The target is a translation elongation factor-like protein from Candidatus Peregrinibacteria, or possibly one domain of it.

Target sequence: MMQRLIGKVVHYYDRIGVAIIDLKEPLHVGDMVMLKKGDRIMPQRIDSIEIEHASVPAAKAGDIVGVKVDNEVHEGTVVLPG

Starting nanobody, numbered sequentially along the chain: QVQLVESGGGLVQAGDSLRLSCAASGRTSDLVFMGWFRQALGKEREFVAVIIRSDGSTYYTDSVKGRFTISRDNAKNTVYLQMNSLKPEDTAVYYCARIKTMSENGGVAPSDVDYWGQGTQVTVSS

Computed backbone of the complex, before any changes:
């Protein structure tokens, strides 16, 4: 699978289901991505993006963002286009 | 939510070709992994092929490599399975599937499927 890298999960808050993602490319609310956790990949819709506890409609490369995810992830999970 | 409707099955002779279609309707925006499974009489459903929407990557079970081709028309939300050089061993009900997760190397199990189509019968006579 040869796809561009949107970002990488750098932390996961399991109590609230939020992944902290270091973005390499822009991300928008409404985007569909794939999360690659180890050798498993799964789709994830981006329903919200938080920067510094504020909801934003979009984020840029270089931002560190919070995203609520449907399934448990871990540090090192890769975010790919869906 | 989402509906998957297969078509194109039938009775053919060994060596023939068939093309299956799977039309998706309803909530189609989540159709990231789409694939085909088959179930021969008395056997479990087995993975045949999967296609990934974003880059068009495809993966196949070994027994169909080089003979079957999965493809996708994203504008029509339709997935195809072109089956060439059909063998009697390919006789089965073929199911279109929405896949909720997969291995990076293309491994897909029936438990990875969250929606099945109704199936279309393919019968290959010798």

All structures and outcomes here are model predictions, and none has been checked by experiment.

In the binder's CDR3, Ser103 only grazes the target's Asp39 and Arg40. What does mutating serine 103 to leucine do?

Prediction: The mutant ranks better and becomes the best design so far. Leu103 rests against both target residues, and the binder's Thr101 gains a hydrogen bond to Arg40, though its Glu104 loses some contact with Asp39. Leucine probably helps by covering the nonpolar parts of these charged residues.

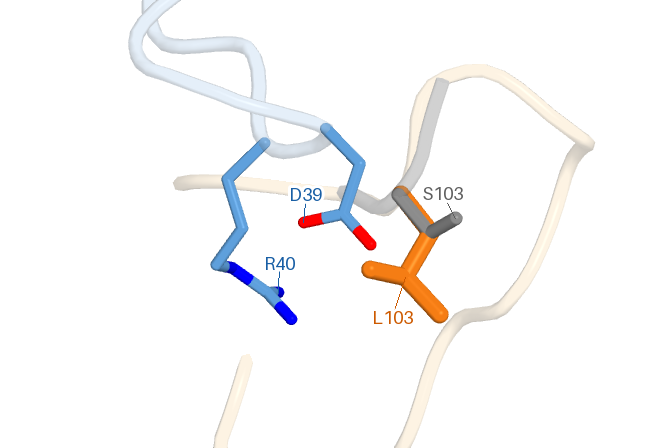
Serine 103 to leucine beside target Asp39 and Arg40, with the old side chain gray, the new one orange and the target's residues blue. Here and below, any dashes link polar atoms that lie close in one sampled model; a bond that most other predictions lack is treated as absent in the text.

The binder's Ser29, in CDR1, brushes the target's Met32 and Arg45. How does serine 29 to threonine fare?

Prediction: It ranks about the same and is not kept. Thr29 only skims Met32, so the extra methyl group seems to find little to do.

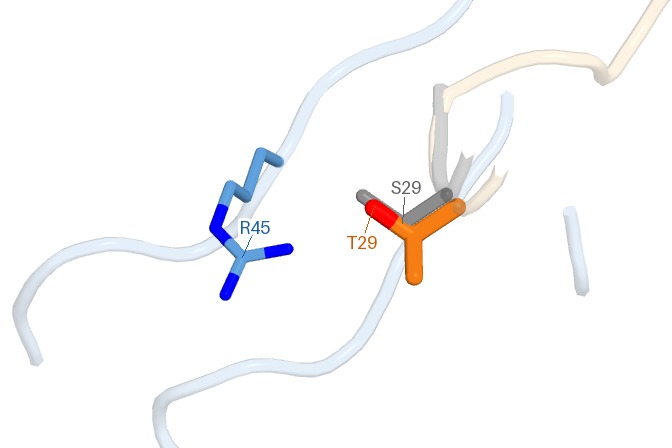
Serine 29 to threonine, with target Arg45.

The binder's Leu103 now lies against the target's Asp39 and Arg40. What follows from leucine 103 to alanine?

Prediction: This mutant ranks worse, so leucine stays. Ala103 hardly reaches either residue, and the binder's Ser54 loses a hydrogen bond to the backbone of target Pro81. Like serine, alanine appears too short here.

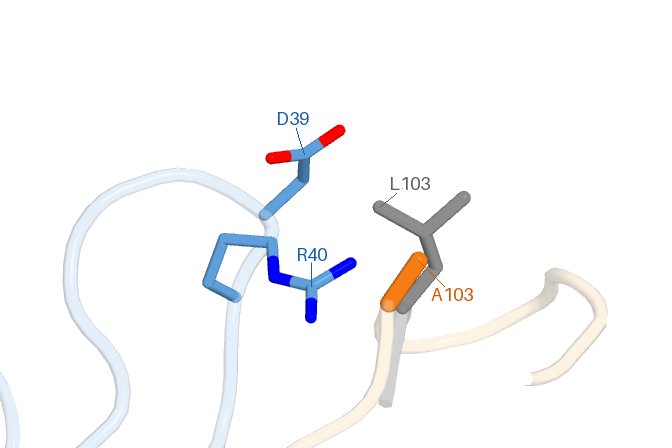
Leucine 103 to alanine, with target Asp39 and Arg40.

In CDR2, the binder's Asp55 touches the target's Met1 and hydrogen-bonds to its Gln3. What about aspartate 55 to tyrosine?

Prediction: The ranking is worse, and aspartate remains. Tyr55 instead meets target Met34 and Gly82 and hydrogen-bonds to the Pro81 backbone. Meanwhile the binder's Val32 loses Met34 and Gly82, and its Ile52 loses Met34. The ring may displace useful packing by its neighbours.

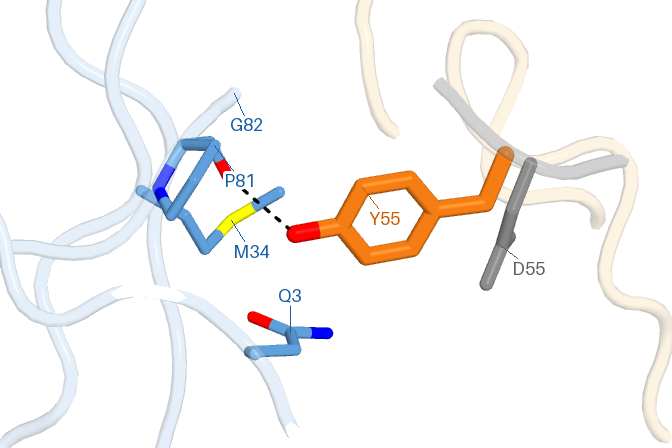
Aspartate 55 to tyrosine, with target Gln3, Met34, Pro81 and Gly82 and the old binder laid onto the new pose.

The binder's Ser54 sits against target Gly82 and hydrogen-bonds to Gln3 and the Pro81 backbone. How does serine 54 to tyrosine compare?

Prediction: It ranks far worse and is dropped. Tyr54 contacts Pro81 and Gly82 but makes neither hydrogen bond. Its hydroxyl is presumably too far from the backbone to stand in for serine's.

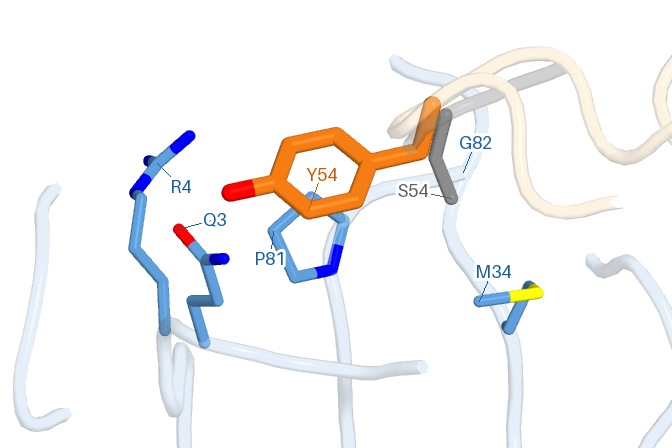
Serine 54 to tyrosine, with target Gln3, Arg4, Met34, Pro81 and Gly82.

Also in CDR2, the binder's Ile52 leans on the target's Met34. What is the effect of isoleucine 52 to valine?

Prediction: The rank is essentially unchanged, and isoleucine stays. Val52 keeps Met34 and also touches target Met1, with small gains and losses elsewhere. Either branched hydrophobic side chain seems adequate.

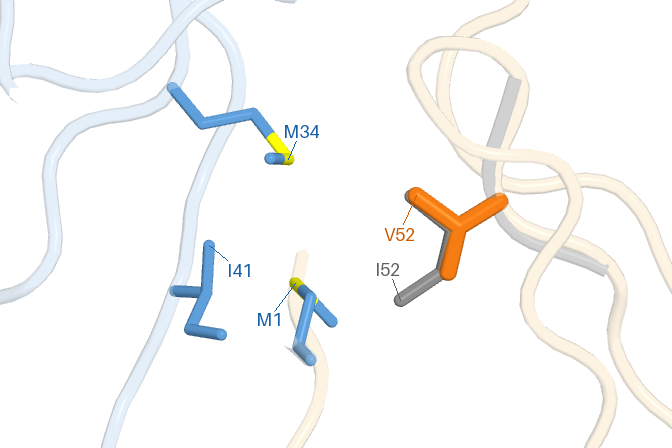
Isoleucine 52 to valine, with target Met1, Met34 and Ile41.

The binder's Glu104, in CDR3, lies along target Lys36 and forms a salt bridge with it, while its backbone hydrogen-bonds to that of Asp39. What happens with glutamate 104 to glutamine?

Prediction: The mutant ranks worse and is set aside. Gln104 preserves the packing and the backbone bond but cannot form the salt bridge. With shape nearly unchanged, the missing negative charge is the likely cause.

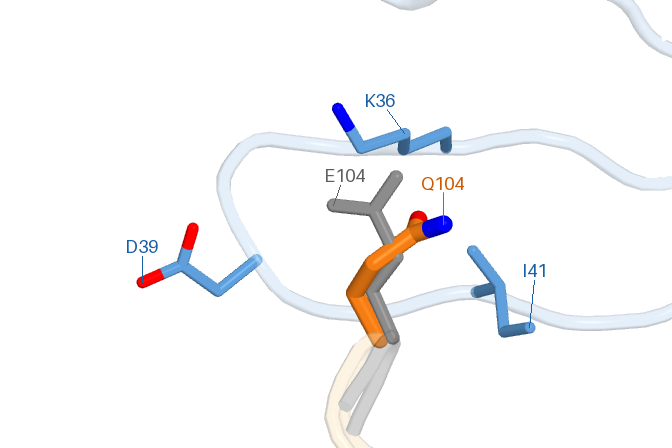
Glutamate 104 to glutamine, with target Lys36, Asp39 and Ile41.

The binder's Ser29 is still in light contact with target Met32 and Arg45. How does serine 29 to glycine do?

Prediction: It ranks about level with the best design so far, which stands. Gly29 just brushes Met32. Since serine, threonine and glycine perform alike, this side chain probably contributes little.

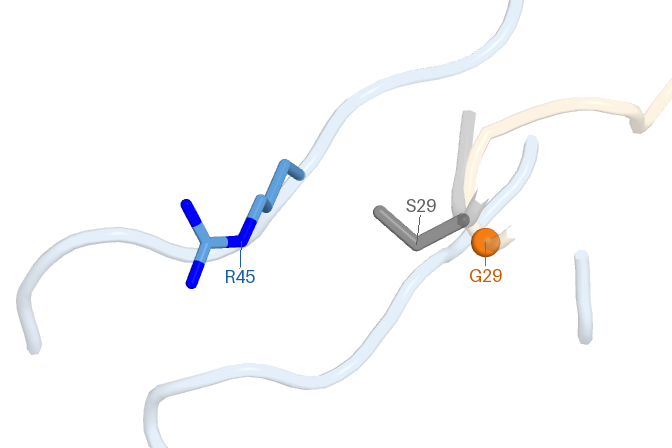
Serine 29 to glycine, with target Arg45.

In CDR3, the binder's Thr101 hydrogen-bonds to target Arg40 and the backbone of Ile41. What comes of threonine 101 to methionine?

Prediction: This mutant ranks better and is carried forward. Met101 gives up both hydrogen bonds and settles against Arg40 and Met42, while several contacts shift elsewhere. A long, flexible nonpolar side chain plausibly gains more from covering arginine's hydrocarbon stem and the target methionine than the polar contacts provided.

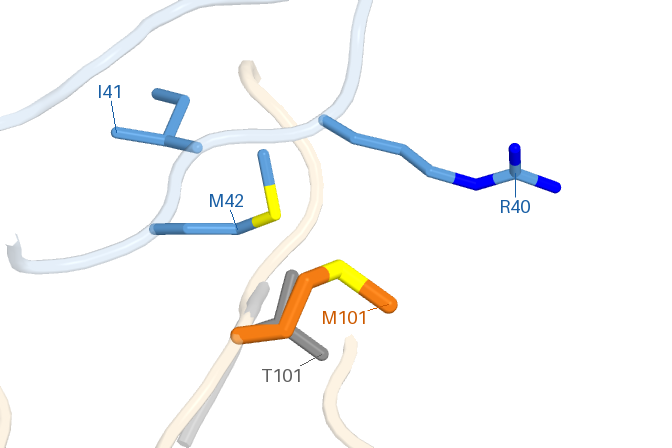
Threonine 101 to methionine, with target Arg40, Ile41 and Met42.

The binder's Ser54 nestles against target Pro81 and Gly82, hydrogen-bonding to Gln3 and the Pro81 backbone. Where does serine 54 to threonine rank?

Prediction: Far worse, so serine is retained. Thr54 touches only Gly82 and loses both hydrogen bonds despite having a hydroxyl. The binder's Val32 and Ile52 also lose Met34, and a new salt bridge from its Asp112 to target Arg40 does not compensate. Together with tyrosine, this suggests a site too tight for even an added methyl group.

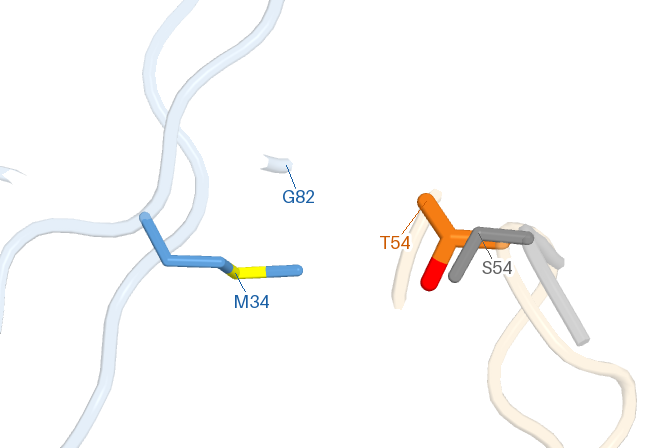
Serine 54 to threonine, with target Met34 and Gly82 and the old binder laid onto the new pose.

The binder's Asp55 touches and hydrogen-bonds to target Gln3. What does aspartate 55 to asparagine change?

Prediction: The ranking hardly moves, and aspartate is kept. Asn55 stays against Gln3 without the hydrogen bond. Neither that bond nor the charge seems essential, which points to bulk as tyrosine's problem.

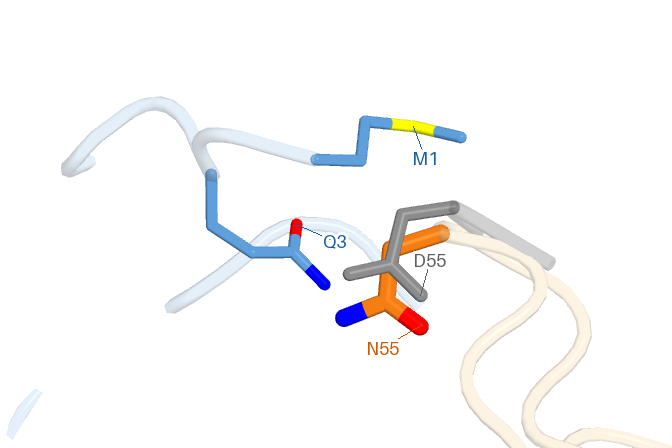
Aspartate 55 to asparagine, with target Met1 and Gln3.

In the best design so far, the binder's Leu103 rests on target Asp39. How does leucine 103 to lysine perform?

Prediction: It ranks worse, leaving leucine in place. Lys103 scarcely touches Asp39 and forms no salt bridge, despite the opposite charge. The site appears to reward nonpolar bulk over length alone, and the target's nearby Arg40 may discourage a positive charge.

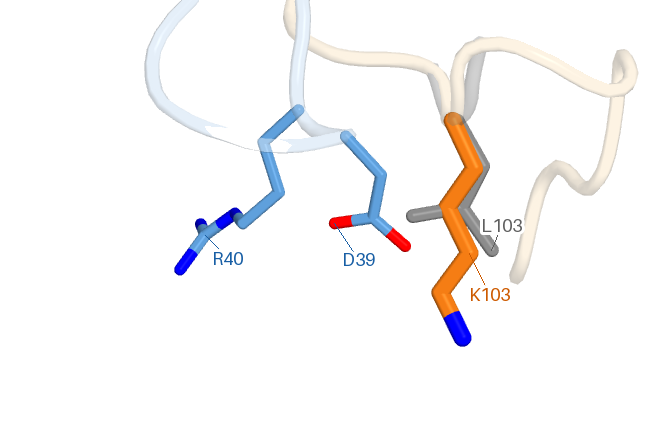
Leucine 103 to lysine, with target Asp39 and Arg40.

In CDR1, the binder's Phe33 contacts target Met34, Ile41 and Pro43. What results from phenylalanine 33 to leucine?

Prediction: The mutant ranks better and takes over as the best design so far. Leu33 keeps only Pro43, so the contacts do not explain the gain. A smaller side chain may let the surrounding interface settle more comfortably.

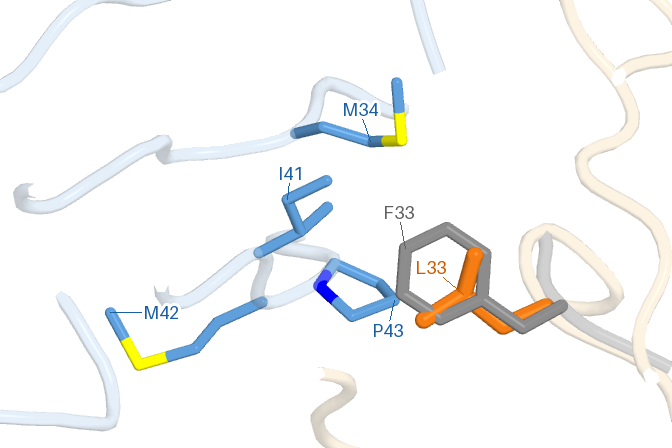
Phenylalanine 33 to leucine, with target Met34, Ile41, Met42 and Pro43.

The binder's Arg27, in CDR1, lies near another positive charge, the target's Arg45. How does arginine 27 to lysine turn out?

Prediction: It ranks much the same and is not adopted. The binder's Asp30 gains contact with target Met32, but Lys27 is still positive and still near Arg45, so any repulsion presumably persists.

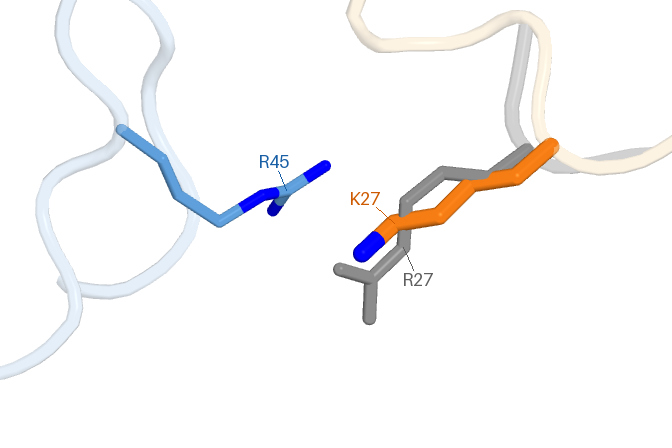
Arginine 27 to lysine, with target Arg45.

The binder's Met101 lies across target Arg40 and Met42. What does methionine 101 to glycine do?

Prediction: The result ranks far worse, and methionine stays. Gly101 makes only faint contact with Ile41, Met42 and Pro43. The binder's Met102 moves onto Arg40 and Met42 but loses its backbone bond to Ile41, and Glu104 loses its salt bridge to target Lys36. Removing the side chain and adding flexibility probably unsettles the whole loop.

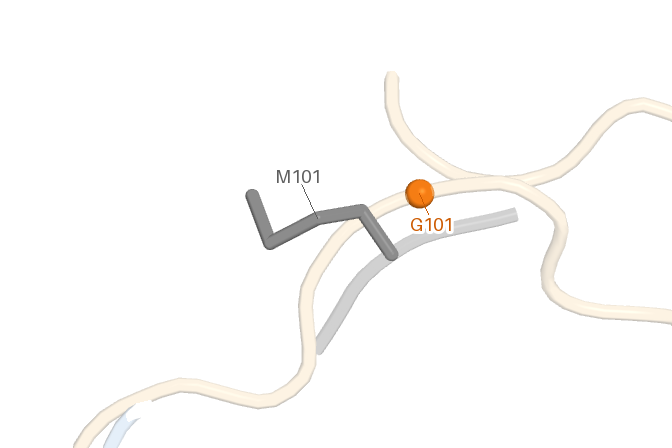
Methionine 101 to glycine, with the old binder laid onto the new pose.

The binder's Met102 touches target Ile41, and their backbones share a hydrogen bond. What about methionine 102 to isoleucine?

Prediction: This mutant ranks worse and is discarded. Ile102 keeps both interactions, so local contacts offer no explanation. Farther away, the binder's Asp30 loses its salt bridge to target Arg45, which may contribute.

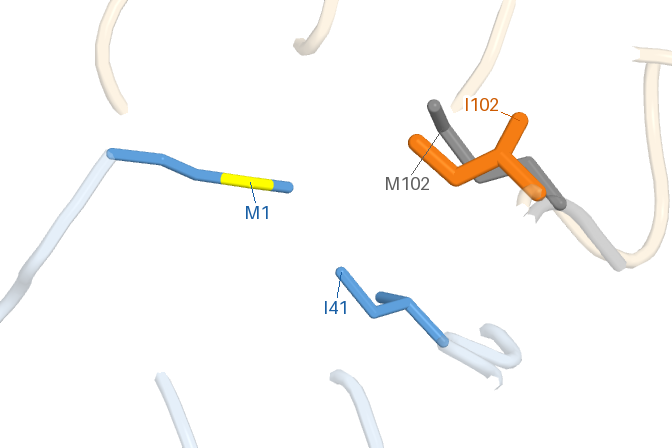
Methionine 102 to isoleucine, with target Met1 and Ile41.

At the base of CDR3, the binder's Ile99 lightly touches target Pro43. How does isoleucine 99 to arginine fare?

Prediction: It ranks far worse and is not kept. The complex cannot be modelled reliably, so there are no new contacts to interpret. Isoleucine may support the loop's shape in a way that a long, charged residue cannot.

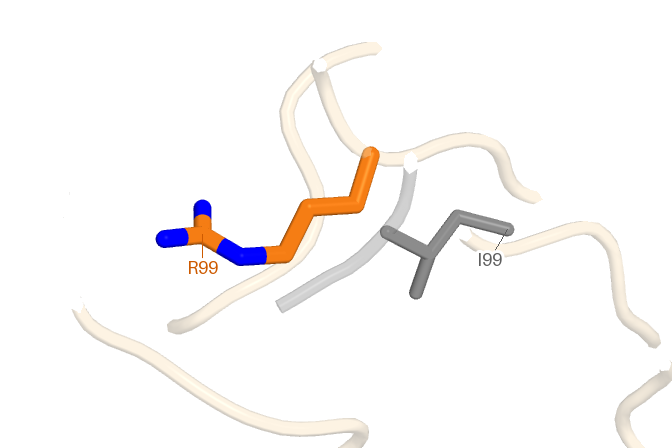
Close-up of isoleucine 99 to arginine in the binder.

In CDR1, the binder's Val32 fits among target Met32, Met34, Pro43 and Gly82. What follows from valine 32 to tryptophan?

Prediction: The ranking is far worse, so valine remains. The binder's placement becomes uncertain. A site that already surrounds valine probably has no room for a double ring.

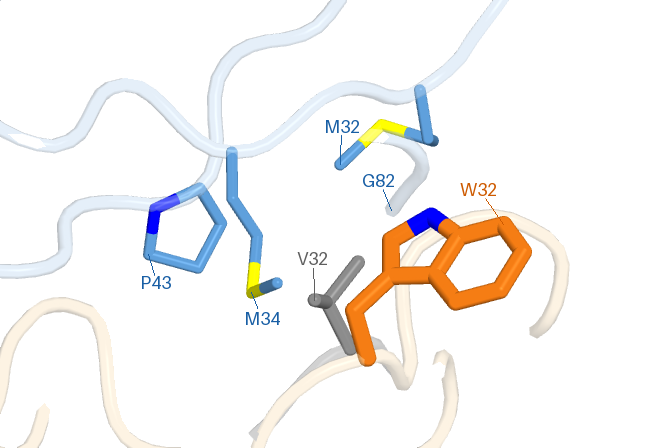
Valine 32 to tryptophan, laid onto the earlier design's pose, with target Met32, Met34, Pro43 and Gly82.

The binder's Leu33 sits against target Pro43. What is the effect of leucine 33 to tryptophan?

Prediction: This mutant ranks far worse, yields no trustworthy binding arrangement and is dropped. Leucine outranks phenylalanine and tryptophan falls far behind, a trend consistent with limited space.

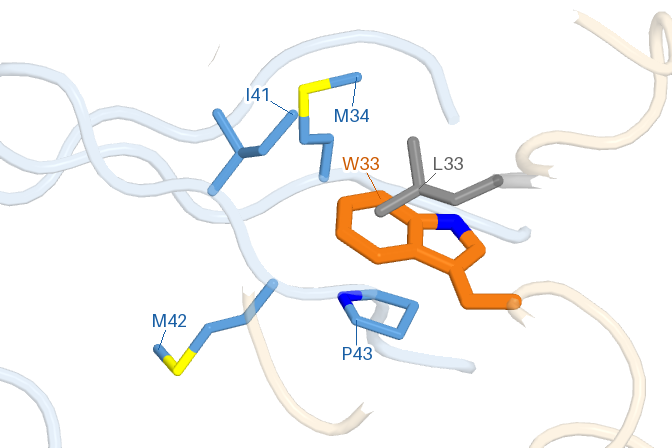
Leucine 33 to tryptophan, with target Met34, Ile41, Met42 and Pro43.

The best design overall carries three mutations: serine 103 to leucine, threonine 101 to methionine and phenylalanine 33 to leucine. It ranks far better than the starting nanobody, and its interface is predicted with confidence.

Final sequence: QVQLVESGGGLVQAGDSLRLSCAASGRTSDLVLMGWFRQALGKEREFVAVIIRSDGSTYYTDSVKGRFTISRDNAKNTVYLQMNSLKPEDTAVYYCARIKMMLENGGVAPSDVDYWGQGTQVTVSS

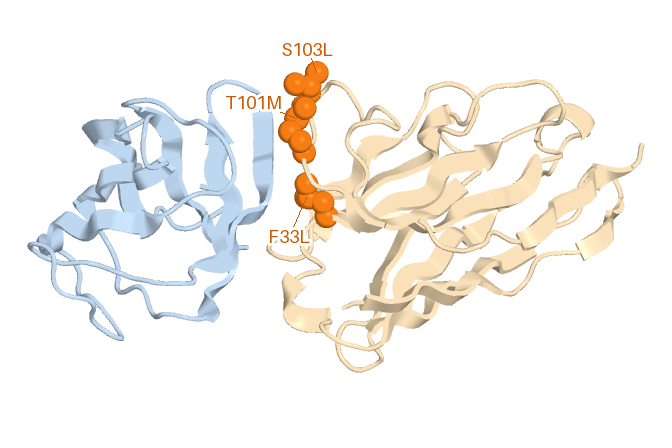
The final complex, with the target pale blue, the binder pale orange and the side chains that differ from the start as orange spheres.

Against this target, the predictions favor modestly sized hydrophobic side chains on the strand surface around its Met32, Met34 and Pro43: valine at binder position 32, leucine at 33, and isoleucine or valine at 52. In CDR3 they favor methionine at 101 and leucine at 103 to cover the target's Asp39–Met42 stretch, methionine at 102 with its backbone bonded to target Ile41, and a negative charge at 104 opposite target Lys36. Binder position 54 does best with serine, bonded to target Gln3 and Pro81. Position 55 accepts aspartate or asparagine, and the binder's Asp30 salt bridge to target Arg45 looks worth preserving. Positions 27 and 29 tolerate the conservative changes tried.

The predictions disfavor large rings at binder positions 32, 33, 54 and 55, even the small step to threonine at 54, glycine at 101, isoleucine at 102, alanine at 103, and a positive charge at 99 or 103.